The target is a CheW-like domain-containing protein.

Target sequence: MSNAIKQSGAYLEIVSFHLGDQEFCIDIMAIREIRGWAPVTPMPHTPPYVLGLINLRGAVIPVIDMACRLGMKMTEPSERAAIIVTDIAGKLVGLLVEQVSDMMTIRGEDLQPAPEIIPEAQRAFCRGIVALEKSMVCFLNLDTVIADELAQAA

Starting binder sequence: SLTPEELAKNLYDAFMYNKPFLREAFREARESLNTEDEAKRFIAYLYKFAREDGQYDDNILFIELMYKYYMRIVRAKNQ

The two are predicted to dock like this:
Amino acid sequence: MSNAIKQSGAYLEIVSFHLGDQEFCIDIMAIREIRGWAPVTPMPHTPPYVLGLINLRGAVIPVIDMACRLGMKMTEPSERAAIIVTDIAGKLVGLLVEQVSDMMTIRGEDLQPAPEIIPEAQRAFCRGIVALEKSMVCFLNLDTVIADELAQAA
Amino acid sequence: SLTPEELAKNLYDAFMYNKPFLREAFREARESLNTEDEAKRFIAYLYKFAREDGQYDDNILFIELMYKYYMRIVRAKNQ
């Protein structure tokens, strides 16, 4: 991930989404599918941000509440809620988000360092900041968002 | 020069089954689609391939995002 958009003129397609009042984005290359929210099968003995499991064409994958994972208020899903299914290093994880917003192309130089006013702890989840038409959007570092205990559960 | 159908098949296949080629498929479509009619046909084929593959409900939101994305691009080309 860190070197994917280093060259001048390199393009990166992103999908943006809302968690509460904040907007985030991820690289389209990490996305397996985007589906509407549906209740999941609860799973005991998991971190609070793990909502449960879904069956995706025979594969059982965990679904996490992204807002909760990032230390925000737990999501109350609405009609607009979606599960973004991601593939990180061969592991599938569903990300519950409050609403998917947009898709766009950015250039490598459009990704700016996180401002100093962002708390240091949050910078671990933020690869950088992208200015979109009506918002400033945090580009997520999915490797750090998905905890080692989820990666080790397999 | 690929047709809207061929572009859509390339992108759909990359997204579903050959991820390393996905970025190239996005770029090829971005460069090749020049009119709103072409973009609309491209998106219609994406829906068609997803439906035939049994993946429509699982990907409808993603294809809706792609519709907005490519329509914005072709409109910008024609300003």

Every structure and outcome here comes from computational prediction, with nothing measured in an assay.

The first round edits the binder from R to Y at position 23, in helix 2, and the variant is predicted to engage the target about as strongly as its parent, the best design so far. R23 forms salt bridges with target E13 and D27 and rests against M29. The tyrosine keeps M29, reaches L12, and hydrogen bonds to D27 and the E13 backbone, which may offset the lost charge pairing. The parent stays.

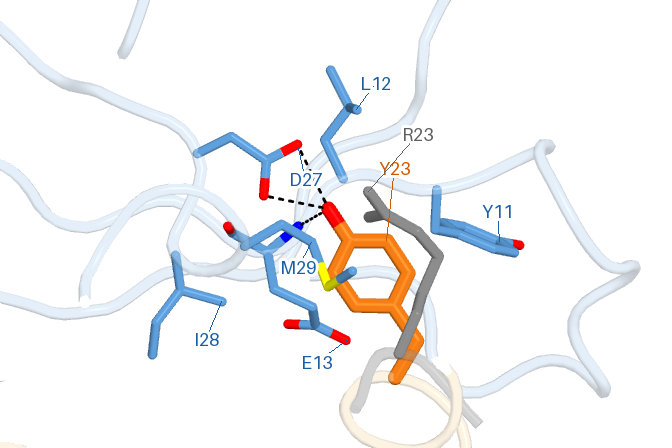
R to Y at position 23, with the old side chain gray, the new one orange, and target residues including E13, D27 and M29 blue. Throughout, dashed lines are the polar contacts of just the one model drawn; a bond that most other predictions lack is treated as absent in the text.

Bearing D to Y at position 58 and L to W at position 65, both in helix 4, the binder is predicted to bind far less strongly. In the parent, D58 pairs with target R35 and R57, while L65 nestles among target V15, V100, D102 and M103. The variant cannot be placed reliably, so crowding by the large rings is only a guess. Both edits are dropped.

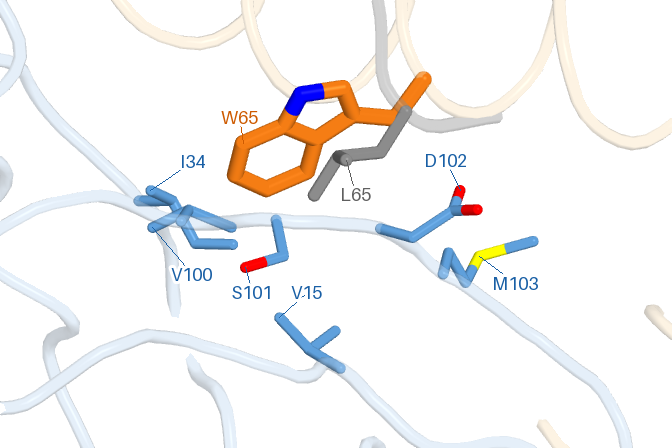
L to W at position 65, with target V15, V100, D102 and M103.

Together, R to K at position 23 and F to Y at position 26 make the modelled binder stick less tightly. The lysine keeps the salt bridge to target E13 but loses D27. The tyrosine still lies against target I28 and M103 but leaves E13, and binder F62 loses target I34 and M103. A hydroxyl may suit this greasy patch poorly, though either edit could be responsible. Neither is kept.

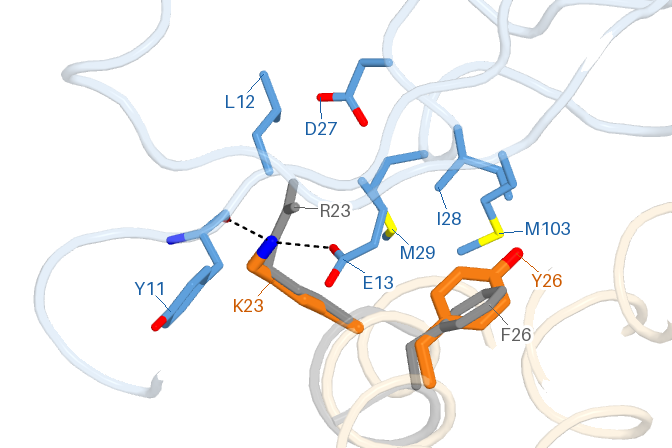
R to K at position 23 and F to Y at position 26, with target E13, D27, I28 and M103.

With K to E at position 19 and R to D at position 30, the binder is expected to associate far less readily. In the parent's helix 2, K19 touches target M29 and hydrogen bonds to the I31 backbone, and R30 pairs with target E13. No dependable pose emerges for the variant. Reversing both charges plausibly sets the helix against the target's acidic E13 and D27. The parent stands.

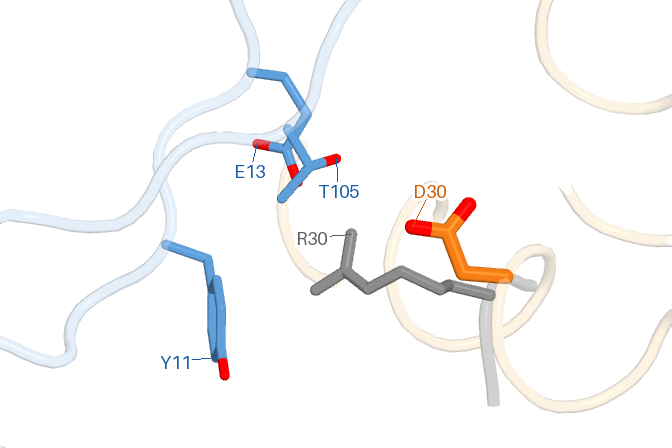
R to D at position 30, with target Y11, E13 and T105.

The variant with F to E at position 15 and Y to S at position 69 engages the target less strongly in the prediction. F15, in helix 1, lies across target I31, R32 and E33, which the glutamate only grazes. Y69 spans target M103 to T105, whereas the small serine reaches only M103. Lost packing at either site could explain the decline, and both edits are discarded.

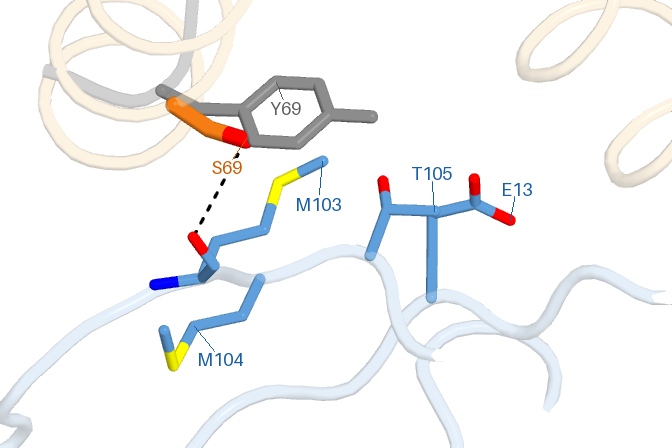
Y to S at position 69, with target M103, M104 and T105.

Carrying Y to Q at position 69 alone, the binder has about the same predicted strength. Glutamine still leans on target M103 and M104 and keeps the hydrogen bond to T105. The aromatic ring therefore seems dispensable if a long polar side chain takes its place. The parent is retained.

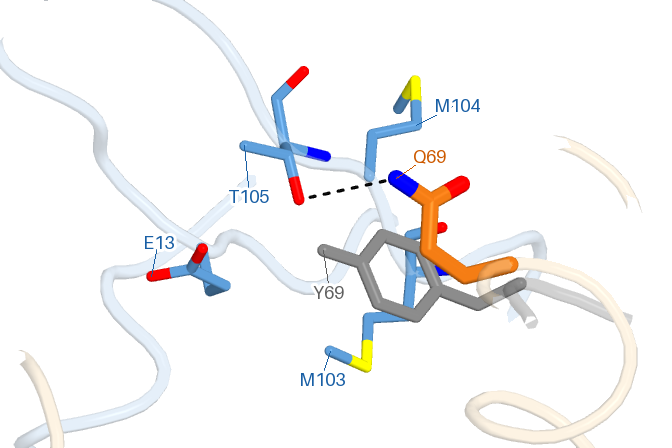
Y to Q at position 69, with target M103, M104 and T105.

The edits K to A at position 68 and R to P at position 72 make the computed grip far looser. K68 hydrogen bonds to the backbone of target S101, and R72 pairs with target D102 and bonds to the M103 backbone. Neither replacement holds a lasting contact, and binder F62 and L65 lose some packing too. Proline may also distort helix 4, since it has no backbone amide hydrogen to donate. Neither edit goes forward.

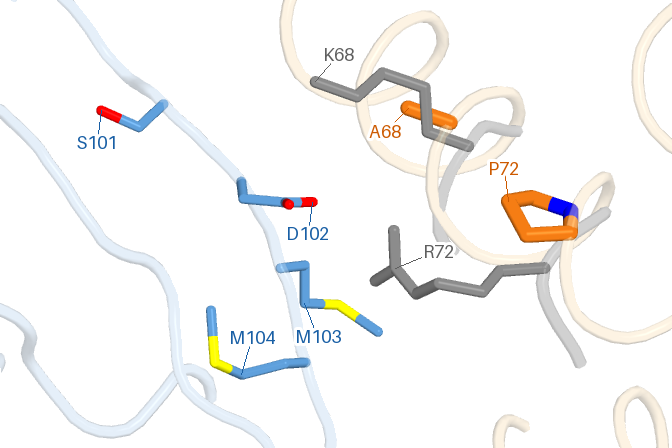
K to A at position 68 and R to P at position 72, with target S101, D102 and M103.

With D to A at position 58 and L to F at position 65, the binder is predicted to associate far less readily. Alanine gives up the salt bridges to target R35 and R57. Phenylalanine keeps target V100 and D102 but loses V15 and M103, and binder F62 and K68 also shed contacts. A rigid ring may fit poorly where leucine sits, although the two edits are not tested apart. The parent stays.

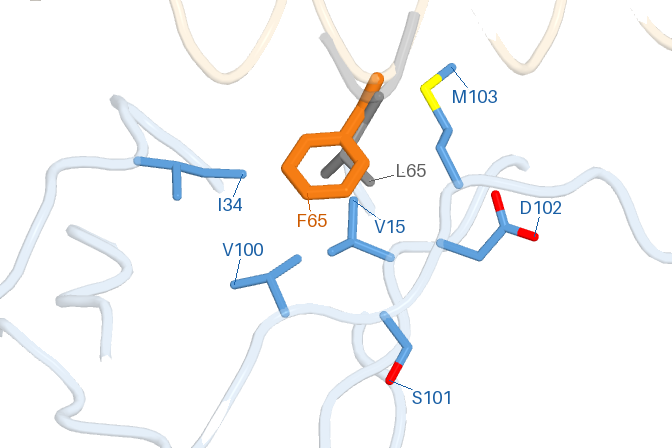
L to F at position 65, with target V15, V100, D102 and M103.

The variant with F to V at position 62 and Y to K at position 69 is predicted to engage the target more strongly than the parent. F62 touches target I28, I34 and M103; valine keeps only I34, while binder F15 now reaches I28. The lysine preserves the packing against target M103 and the hydrogen bond to T105, and adds a salt bridge to E13. That charge pair is a plausible source of the gain, but the smaller residue at 62 may contribute. This variant becomes the parent.

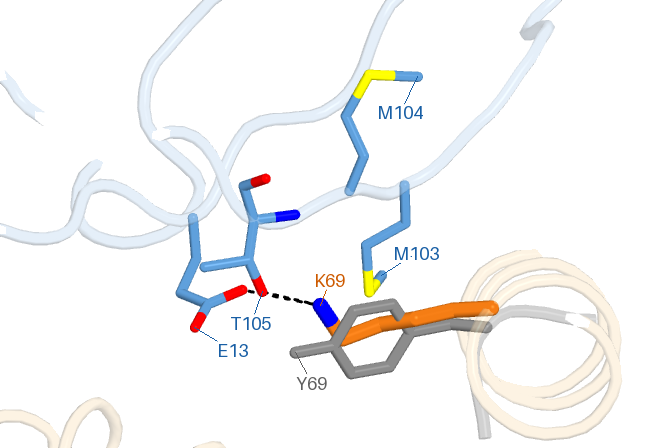
Y to K at position 69, with target E13, M103 and T105.

Bearing K to R at position 19 and R to K at position 30, the binder shows little change in modelled strength. Arginine at 19 keeps the hydrogen bond to the target's I31 backbone and adds the I28 backbone. Lysine at 30 loses the links that R30 makes to target E13 and T105. Gain and loss may cancel, and the edits are not adopted.

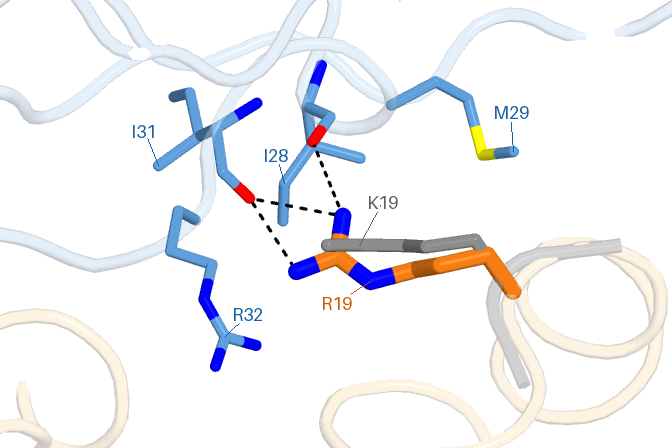
K to R at position 19, with target I28, M29 and I31.

On its own, S in place of R at position 23 is predicted to make the binder stick less tightly. In this parent, R23 hydrogen bonds to the backbone of target Y11. Serine makes no stable contact, probably because it is too short to reach and offers little surface for packing. Arginine stays.

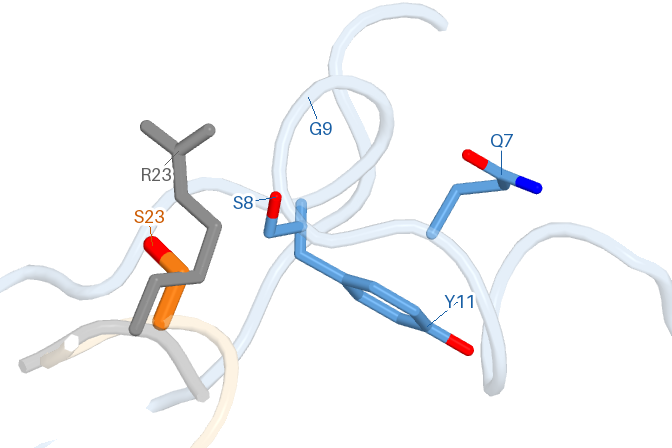
R to S at position 23, with target Q7, S8, G9 and Y11.

With R to P at position 23, the binder is expected to associate about as readily as the parent. Proline also loses the bond to target Y11, but its ring settles against target M29. That nonpolar contact may supply compensation that serine cannot, even though proline is usually awkward in a helix. The parent is unchanged.

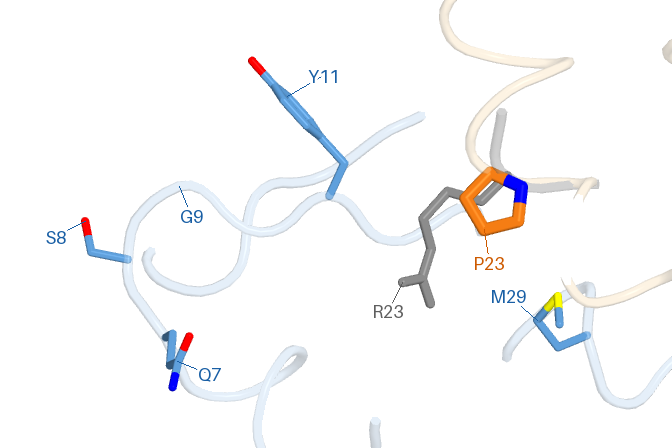
R to P at position 23, with target Y11 and M29.

The variant with F to M at position 26 and V to I at position 62 has stronger computed binding than the parent. Methionine keeps target E13 and I28 while giving up M103 in this model, and isoleucine holds target I34 and extends to M103. Binder L22 gains target I28, while binder D58 loses its salt bridge to target R35. A flexible chain and a slightly larger branched one may fill the hydrophobic patch better together. Both edits are carried forward.

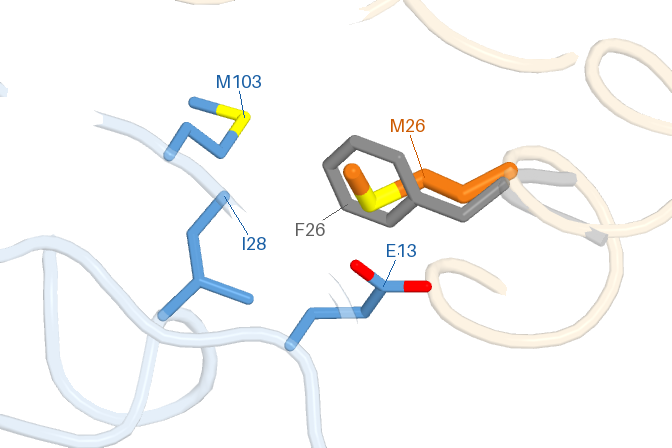
F to M at position 26, with target E13, I28 and M103.

Bearing D to R at position 58, the binder is predicted to bind more strongly. The aspartate pairs with target R57 but sits close to the like charge of target E33. Arginine forms a salt bridge with E33 and lies along R57, and binder K19 gains a hydrogen bond to the target's M29 backbone. Pairing with E33 appears to outweigh the nearby positive charges of target R32 and R57. This is the new parent.

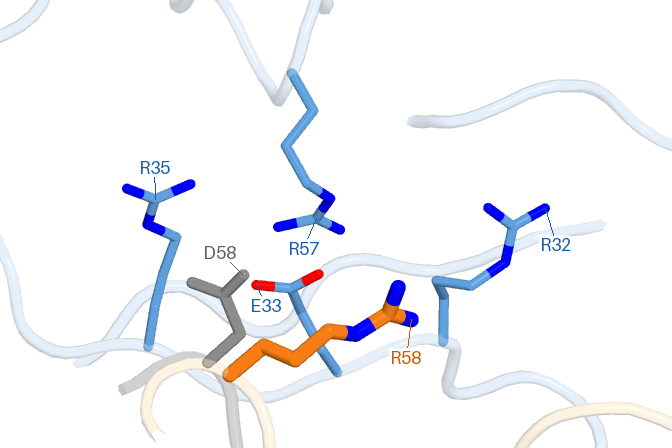
D to R at position 58, with target R32, E33, R35 and R57.

The edits F to L at position 15 and R to K at position 30 leave the modelled binder sticking much as before. Leucine loses the contact with target R32, and lysine again loses target E13 and T105. Binder K19 gains a bond to the target's I28 backbone, and binder I62 shifts from target I34 to I28. The contacts do not fully explain why the losses cost so little. The parent stays.

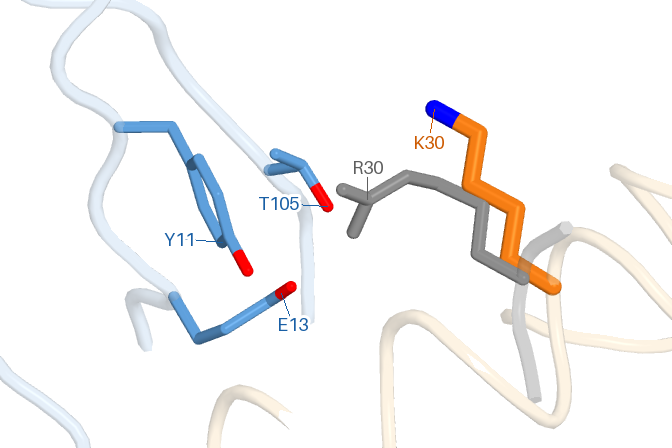
R to K at position 30, with target Y11, E13 and T105.

With R to F at position 72, the binder is predicted to associate about as readily. Phenylalanine abandons the salt bridge to target D102 and the bond to the M103 backbone, but binder K68 takes over the pairing with D102. This suggests that the earlier large loss at 68 and 72 comes from the proline, the missing lysine or the combination, more than from losing R72 alone. The edit is not kept.

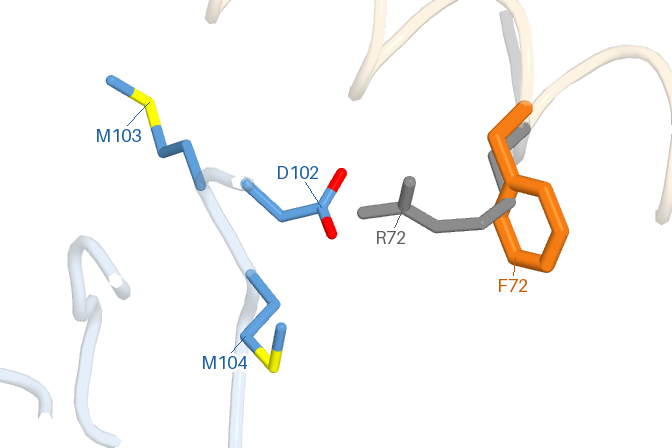
R to F at position 72, with target D102, M103 and M104.

The variant with R to W at position 58 and L to Y at position 65 is predicted to engage the target far less strongly. In the parent, R58 pairs with target E33, and L65 fits against target V100, D102 and M103. The variant has no trustworthy pose, but tryptophan cannot form that salt bridge, and tyrosine may be too bulky for leucine's place. Both edits are dropped.

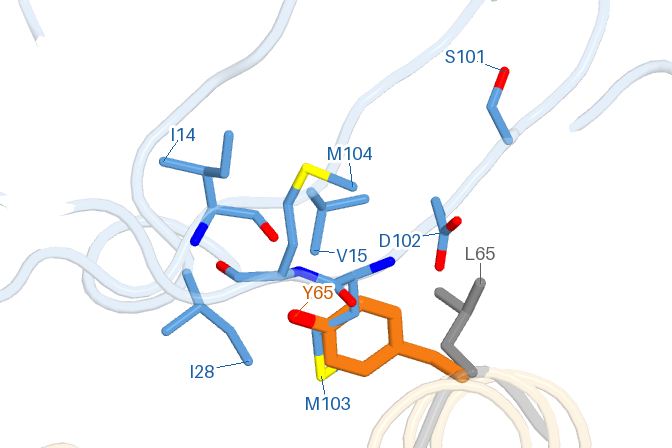
L to Y at position 65, laid onto the parent's pose, with target V15, S101, D102 and M103.

The best design overall is predicted to bind far more strongly than the start. It carries F to M at position 26, D to R at position 58, F to I at position 62 and Y to K at position 69.

Final binder sequence: SLTPEELAKNLYDAFMYNKPFLREAMREARESLNTEDEAKRFIAYLYKFAREDGQYDRNILIIELMYKKYMRIVRAKNQ

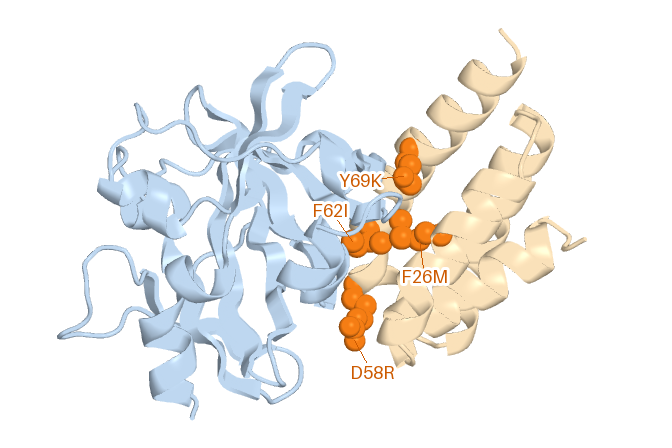
The whole final complex, with the target pale blue, the binder pale orange, and side chains that differ from the start as orange spheres.

The predictions favor a binder whose helices 2 and 4 cover the target's I28, M29, I34, V100 and M103 with medium-sized nonpolar side chains: L22, M26, L61, I62, L65 and M66. Around that core they favor long, positively charged residues. Binder R58 pairs with target E33, the one gain traced to a single edit, and binder K69 reaches target E13 and T105. Binder K19 and K68 hydrogen bond to the target's backbone, and either R72 or K68 can pair with target D102.

There is some latitude in the binder: position 23 accepts arginine, tyrosine or proline, position 72 accepts phenylalanine, and leucine at 15 is tolerated alongside lysine at 30. The predictions disfavor serine at 23. From paired edits, where blame cannot be divided, they also argue against aromatic rings at 65, acidic residues at 19 and 30, alanine at 68 with proline at 72, lysine at 23 with tyrosine at 26, and glutamate at 15 with serine at 69.